A nanobody against a Pseudomonas DUF596 domain-containing protein

The surface this nanobody covers on its target, a DUF596 domain-containing protein from Pseudomonas, is mostly loop. One long stretch carries both acidic and hydrophobic side chains, and a shorter loop and a few strand residues lie alongside it.

Target sequence: MKISDETYRQIAELGEGFDVNALWLNLAQALSQSGFEERKTLFLQLLRRLLTEGRVKLAADSFLTGSVEEQVDAYLQAFPDEGQLDEDVFWLNSKGECWVPGGLVWCFEDGREVWT

Starting nanobody: EVQVVESGGGLVQPGGSLRLSCAASGFPSDYINIIVAWYRQAPGNQHERVAIILRDGRTTYRDSVKGRFTISRDNAKNTGYLQMNSLKSEDTAVYYCATYLRRSRGSFRIRVYWGQGTQVTVSS

Predicted complex (target, then binder):
């Protein structure tokens, strides 16, 4: 399963400047009828591509270190099982805990970085 | 030290109303309160989210309380509120406020702070 270039471009444009929850929500809207595992797989592809293209960086207290693949793997390893995500806020689990390894920092061509 | 204090719980009859408050204090001035959420736990049940309000004012509610409960926040006072109307026996639980803080300047480390809980009992 792979996101088309057109769908990627639309999701990236709509999510620019917003937190990772916006990416998750916009992905669901673009996929129409997808299961949790499909959406999770495609979300990780989206994140990988944004990181690889330098459009975003991930940060907690400071920027995450490691390769793009290591950072995507950190997201995969922390990703809650189906039913354990908060229904409305992607970066929360059902217990109210923040599970993401880092949030988005949008990087623009003029050198601006927008922390979300 | 960060403190989160809930208040406003009590005993009411079915159909009654209560207003819960959640006051957060003791955090550095460069931290912002990005989310206030109310959770509840009844004996023998799982901890469940009742309502959440984001800094921009977006709200969502558990289906069983939609139309009856209203979450709001006063950012100047770092206080969240849960107005509970048309209370039912099934709403009986300890209600917990969760306050989510992060630095306003370039940090995504979100810290959650929980209140001690306030009992809400709906009984005839």
């Amino acid at each position: 399963m792979k996101i088309s270039d057109e769908t990627y471009r639309q999701i990236a444009e709509l999510g620019e400047g917003f937190d990772v929850n916006a990416l998750w929500l916009n992905l669901a809207q673009a996929l129409s009828q997808s299961g949790f595992e499909e959406r999770k797989t495609l979300f990780l592809q989206l994140l990988r591509r944004l990181l690889t293209e330098g459009r975003v960086k991930l940060a907690a207290d400071s920027f995450l270190t490691g390769s793009v693949e290591e950072q995507v793997d950190a997201y995969l390893q922390a990703f809650p099982d189906e039913g354990q995500l908060d229904e409305d806020v992607f970066w929360l689990n059902s217990k109210g805990e923040c599970w993401v390894p880092g949030g988005l920092v949008w990087c623009f061509e003029d050198g601006r970085e927008v922390w979300t | 030290e960060v403190q989160v204090v809930e208040s406003g719980g009590g005993l009411v009859q079915p159909g009654g109303s209560l207003r819960l408050s959640c006051a957060a204090s003791g955090f550095p001035s460069d931290y912002i309160n990005i989310i206030v959420a109310w959770y509840r736990q009844a004996p023998g049940n799982q901890h469940e989210r009742v309502a959440i309000i984001l800094r921009d004012g977006r709200t969502t509610y558990r289906d069983s309380v939609k139309g009856r409960f209203t979450i709001s926040r006063d950012n100047a006072k770092n206080t969240g509120y849960l107005q509970m109307n048309s209370l039912k026996s099934e709403d009986t639980a300890v209600y917990y406020c969760a306050t989510y803080l992060r630095r306003s300047r370039g940090s995504f480390r979100i810290r959650v702070y929980w209140g001690q809980g306030t009992q809400v009992t709906v009984s005839s």

Numbering runs sequentially along each chain and follows no antibody scheme. At the start, isoleucines from the binder's CDR1 and CDR3 gather around target Trp91, while framework Arg49 forms salt bridges with target Asp86 and Asp88. All structures and effects on binding here are computed, not measured. Each mutant is made from the working design, meaning the best one so far.

1. The first mutant has leucine in place of Tyr100, tyrosine in place of Gly106 and tryptophan in place of Phe108, all in CDR3. Tyr100 rests on target Leu92 and Gly96, Gly106 grazes target Asp61 and Trp115, and Phe108 lies against target Ala59, Gly103, Trp115 and Thr116. Versus the working design, the mutant is predicted to bind far worse. No reliable pose emerges, and the three effects cannot be separated.

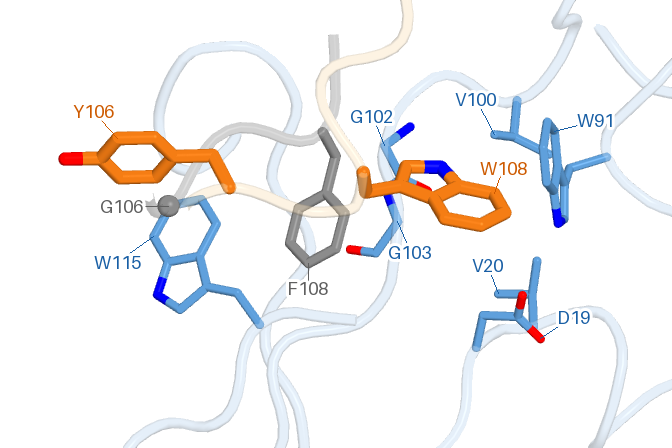
Tryptophan in place of Phe108 and tyrosine in place of Gly106 near target Trp91, Gly103 and Trp115, with old side chains gray, new ones orange and target residues blue. These views use one predicted model apiece and draw its polar contacts as dashes; the discussion ignores those that don't recur across predictions.

2. Arginine goes in place of Tyr100, which hydrogen-bonds to the backbone of target Gly96 as well as packing there. In the model, this mutant performs far worse than the working design. It finds no settled position, perhaps because a flexible, charged side chain is a poor substitute for a ring beside target Leu92.

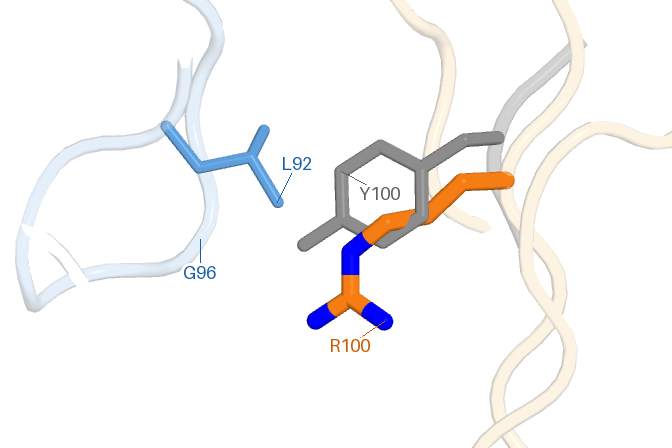
Arginine in place of Tyr100, with target Leu92 and Gly96.

3. Glycine stands in place of CDR3 Ile110, which leans on target Trp91. The predicted effect is that binding gets weaker. Glycine makes no steady contact, and binder Tyr100 stops packing against target Gly96. Removing the side chain probably costs hydrophobic cover on the tryptophan.

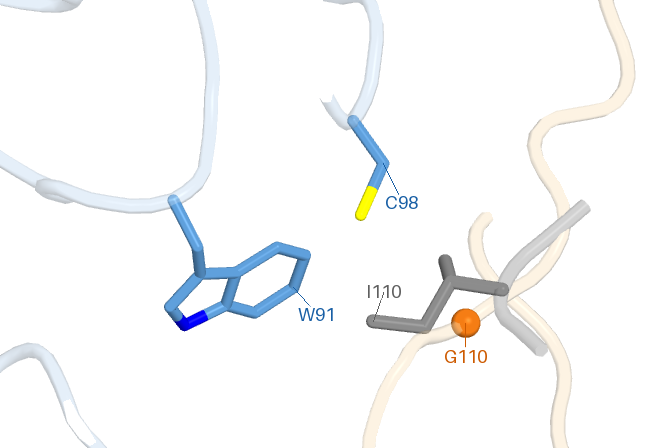
Glycine in place of Ile110, with target Trp91 and Cys98.

4. Valine goes in place of CDR3 Ser107, which hydrogen-bonds to the backbone of target Ala60. This mutant is predicted to show weaker binding than the working design. Valine lies against target Asp61 and Trp115, but a branched, nonpolar group may sit awkwardly beside the aspartate or constrain the binder's loop.

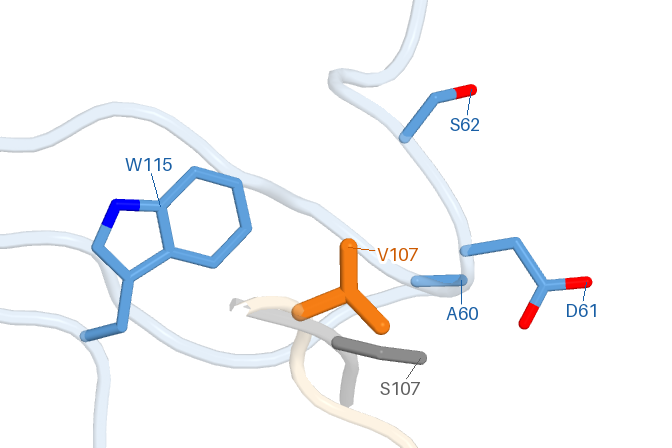
Valine in place of Ser107, with target Ala60, Asp61 and Trp115.

5. This mutant combines proline in place of CDR1 Ile35, valine in place of Tyr100 and tyrosine in place of Ser107. On the target, the isoleucine touches Trp91, the original tyrosine Leu92 and Gly96, and the serine Ala60. The mutant's predicted affinity is far lower than the working design's. With no dependable model of the complex, contacts cannot explain the loss.

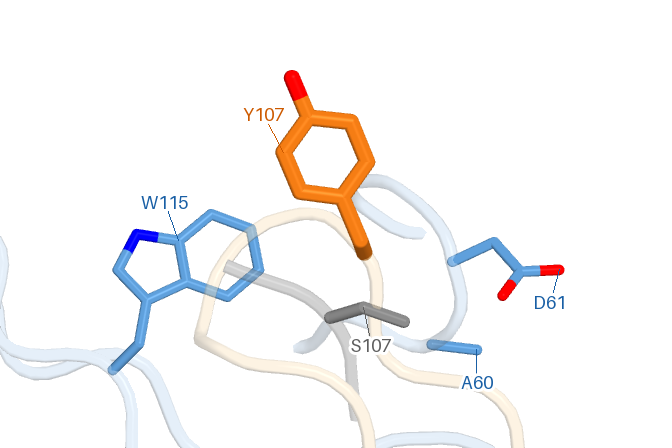
Tyrosine in place of Ser107 near target Ala60, Asp61 and Trp115, with the mutant laid onto the earlier design's pose.

6. Here we have glutamine in place of Ile35, arginine in place of Tyr100 and arginine in place of Gly106. The first two positions contact the target's Trp91 loop, and the third skims target Asp61 and Trp115. Versus the working design, the mutant is computed to bind far worse. Its placement is uncertain, and Arg100, already very damaging alone, could be reason enough.

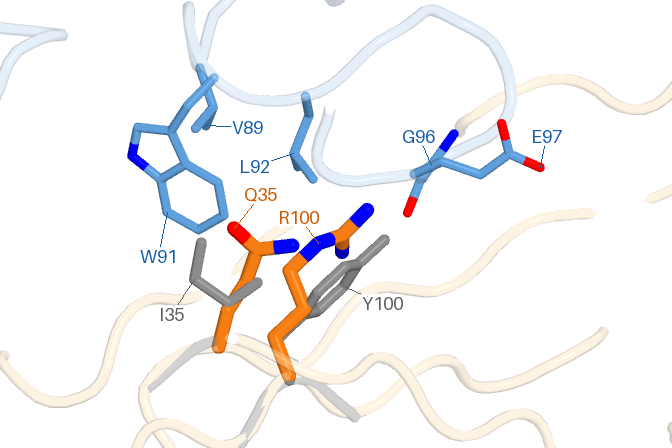
Arginine in place of Tyr100 and glutamine in place of Ile35, laid onto the earlier design's pose near target Trp91, Leu92 and Gly96.

7. Valine goes in place of CDR1 Ile34, another neighbor of target Trp91. Against the target, the modelled mutant performs worse than the working design. One carbon shorter, valine hardly reaches the indole ring, which suggests that this small piece of hydrophobic contact matters in the present pose.

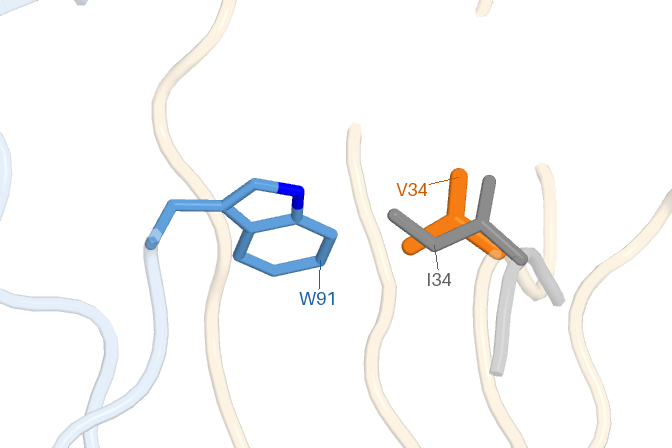
Valine in place of Ile34, with target Trp91.

8. Phenylalanine in place of Ile35 comes with aspartate in place of Gly106 and tyrosine in place of Phe108. Ile35 touches target Trp91, Gly106 brushes target Asp61, and Phe108 shares a backbone hydrogen bond with target Ala60. The predicted effect is that binding gets much weaker. No convincing pose results, so repulsion between the new aspartate and target Asp61 is only a guess.

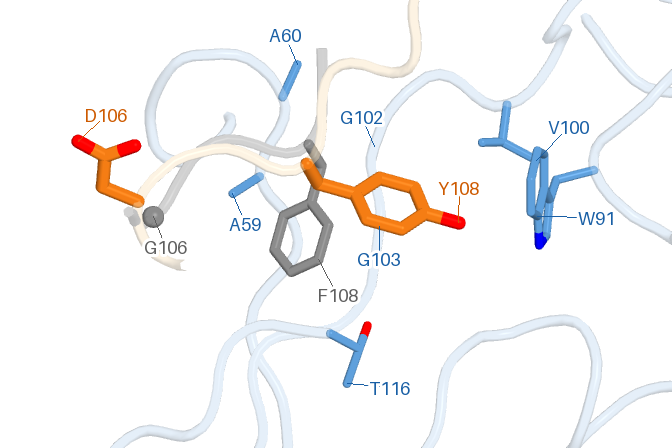
Tyrosine in place of Phe108 and aspartate in place of Gly106, with target Ala59, Ala60, Trp91 and Gly103.

9. Valine alone stands in place of Tyr100, the partner of target Leu92 and Gly96. Binding is expected to be weaker than the working design's. Valine packs against target Trp91 instead, binder Ile35 picks up target Val89, and binder Ser107 loses its hydrogen bond. The short side chain probably cannot match tyrosine's reach.

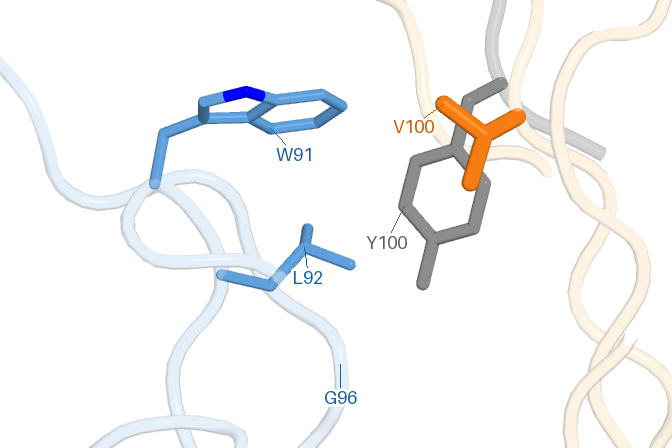
Valine in place of Tyr100, with target Trp91, Leu92 and Gly96.

10. Phenylalanine alone goes in place of Ile35, which sits against target Trp91. The computed affinity is about the same, and the working design keeps its isoleucine. The ring touches both Trp91 and Leu92 of the target, so there seems to be room for extra bulk but little reward.

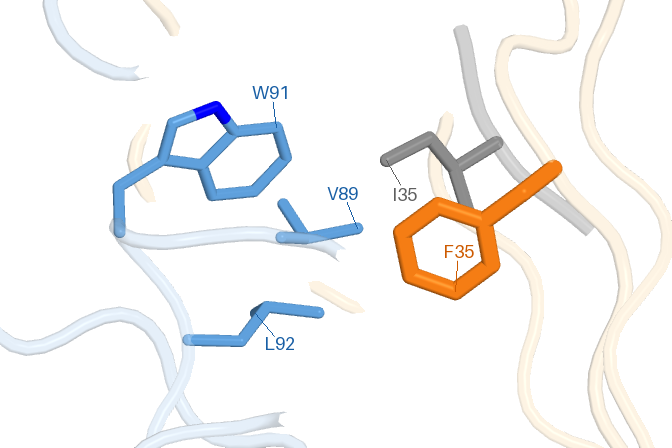
Phenylalanine in place of Ile35, with target Val89, Trp91 and Leu92.

11. Leucine goes in place of Ile110, beside target Trp91. Versus the working design, this mutant is predicted to bind worse. Leucine keeps that contact and also reaches target Cys98, so the contacts do not explain the drop; its different branching may fit less comfortably.

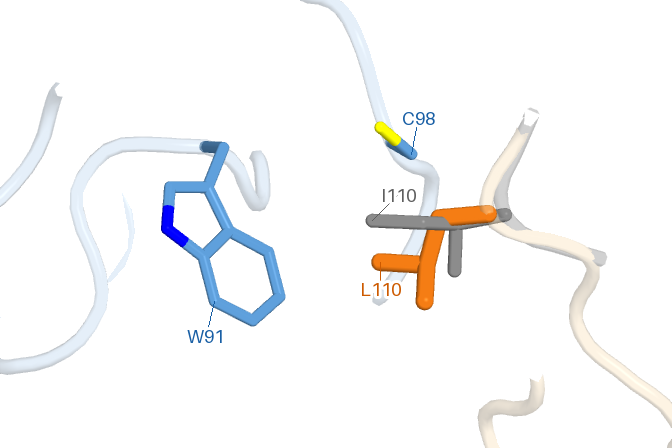
Leucine in place of Ile110, with target Trp91 and Cys98.

12. This mutant has asparagine in place of CDR2 Ile52, arginine in place of Ser107 and phenylalanine in place of Ile110. Ile52 only brushes target Val89 and Leu92, Ser107 bonds to target Ala60, and Ile110 meets target Trp91. In the model, the mutant performs far worse than the working design. The complex is too uncertain to blame any one replacement.

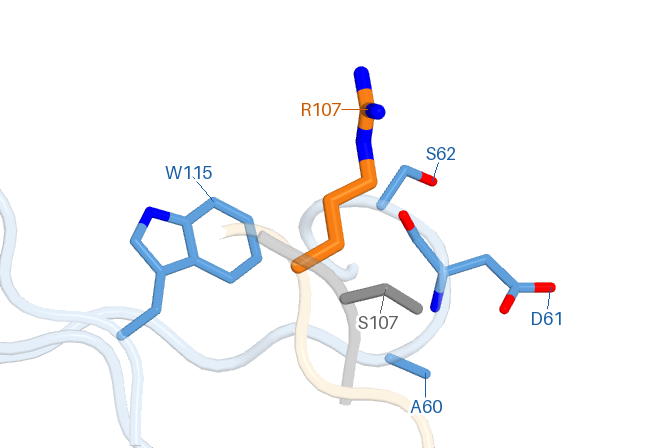
Arginine in place of Ser107, with target Ala60, Asp61 and Trp115.

13. CDR3 takes lysine in place of Arg102, aspartate in place of Ser107 and arginine in place of Phe108. Arg102 just reaches target Thr116, while the other two bond to target Ala60, with the Phe108 ring against the nearby strands. The predicted effect is much weaker binding. No clear pose forms; charge in a formerly aromatic position could contribute, but that replacement is not tested alone.

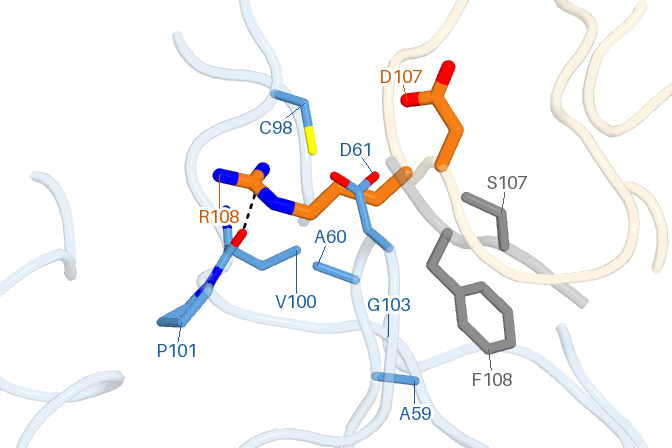
Arginine in place of Phe108 and aspartate in place of Ser107, with target Ala60, Asp61, Val100 and Gly103.

14. Threonine goes in place of Tyr100, which spans target Leu92 and Gly96. This mutant is expected to bind more weakly than the working design. Threonine settles on target Trp91, while binder Ser107 loses its hydrogen bond and binder Arg109 its packing against target Asp61. A hydroxyl on a short side chain apparently cannot do tyrosine's job.

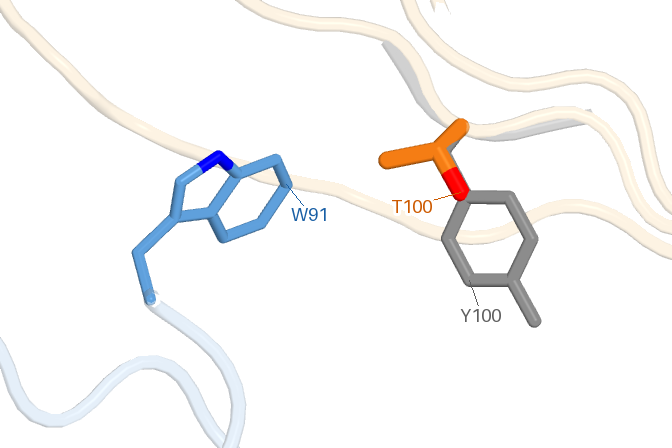
Threonine in place of Tyr100 near target Trp91, with the old binder laid onto the new pose.

15. Leucine in place of Tyr100 joins methionines in place of Ser107 and Phe108. The original residues hydrogen-bond to the target backbone, the first at Gly96 and the others at Ala60. Predicted affinity is far lower than the working design's. There is no trustworthy pose to inspect, though the single mutants suggest that losing Tyr100 contributes.

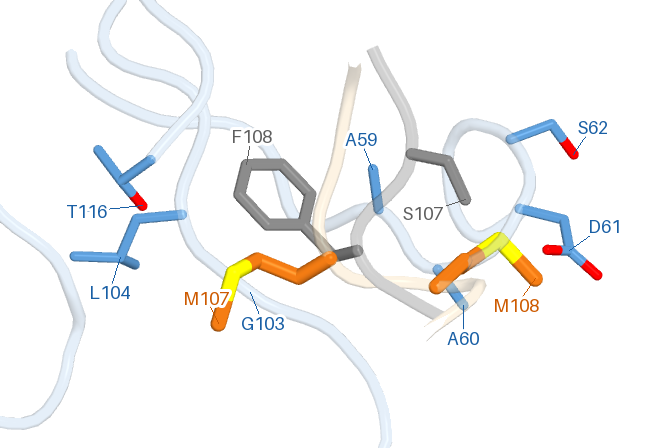
Methionines in place of Ser107 and Phe108, laid onto the earlier design's pose near target Ala59, Ala60, Asp61 and Gly103.

16. Glycine goes in place of Ser107, the hydrogen-bond partner of target Ala60. Versus the working design, this mutant is predicted to bind better, and it becomes the new working design. Glycine only skims target Ala60, Asp61 and Trp115, so its own contacts do not explain the gain. Less bulk or a freer backbone may let CDR3 settle more comfortably.

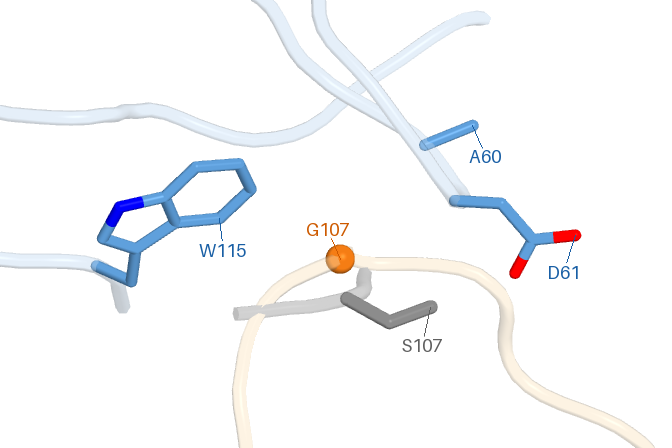
Glycine in place of Ser107, with target Ala60, Asp61 and Trp115.

17. With Gly107 retained, CDR3 takes proline in place of Arg109, phenylalanine in place of Ile110 and threonine in place of Val112. Arg109 forms a salt bridge with target Asp61, Ile110 now touches target Trp91 and Cys98, and Val112 grazes target Gly96. The modelled mutant performs better than the working design, and all three replacements are kept. Pro109 gives up the salt bridge and lies on target Trp91, Phe110 meets target Ala60 and Asp61, and Thr112 hydrogen-bonds to target Glu97 and the Gly96 backbone. Binder Ile52 and Tyr100 also gain packing on target Val89 and Trp91, respectively. The loop seems to reseat itself, with positions 109 and 110 trading partners, but no single replacement can take the credit.

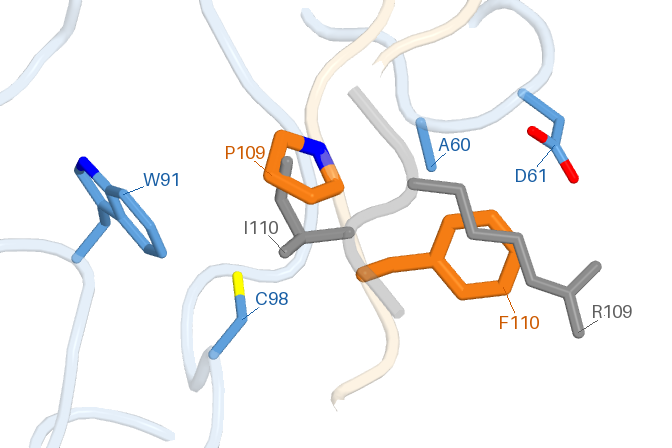
Phenylalanine in place of Ile110 and proline in place of Arg109, with target Ala60, Asp61, Trp91 and Cys98.

The best design overall carries Gly107, Pro109, Phe110 and Thr112. It is predicted to bind far better than the starting nanobody, with moderate confidence in the modelled interface.

Final nanobody: EVQVVESGGGLVQPGGSLRLSCAASGFPSDYINIIVAWYRQAPGNQHERVAIILRDGRTTYRDSVKGRFTISRDNAKNTGYLQMNSLKSEDTAVYYCATYLRRSRGGFPFRTYWGQGTQVTVSS

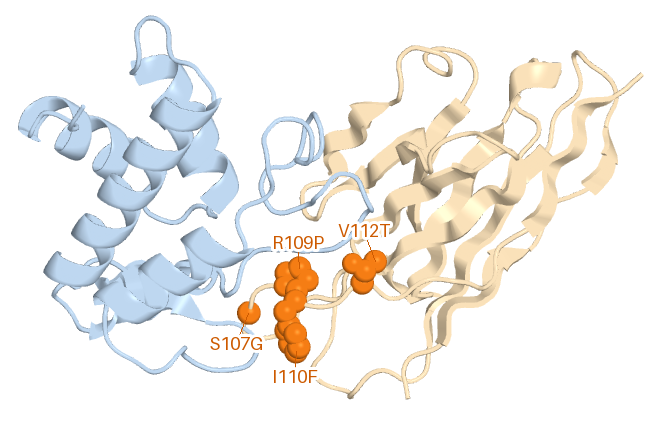
The whole final complex, with the target pale blue, the binder pale orange and side chains that differ from the start as orange spheres.

The predictions favor hydrophobic cover for target Trp91, supplied in the end by binder Ile35, Tyr100, Phe108 and Pro109, with binder Ile52 and Leu54 against target Val89. Tyrosine at binder position 100 is the clearest preference, combining that packing with a hydrogen bond to target Gly96, whereas position 35 accepts isoleucine or phenylalanine. The target's acidic residues take charged or polar partners: binder Arg49 for Asp86 and Asp88, binder Thr60 for Asp88, binder Tyr31 for Asp61, and binder Thr112 and Trp114 for Glu97.

Within the binder's CDR3, the models favor glycine at 107 and the trio of Pro109, Phe110 and Thr112 taken together. They argue against short or charged residues at 100, valine at 107 and, in the starting arrangement, valine at 34 or glycine or leucine at 110. Phe108 is probably best kept, although it is only ever replaced alongside other residues.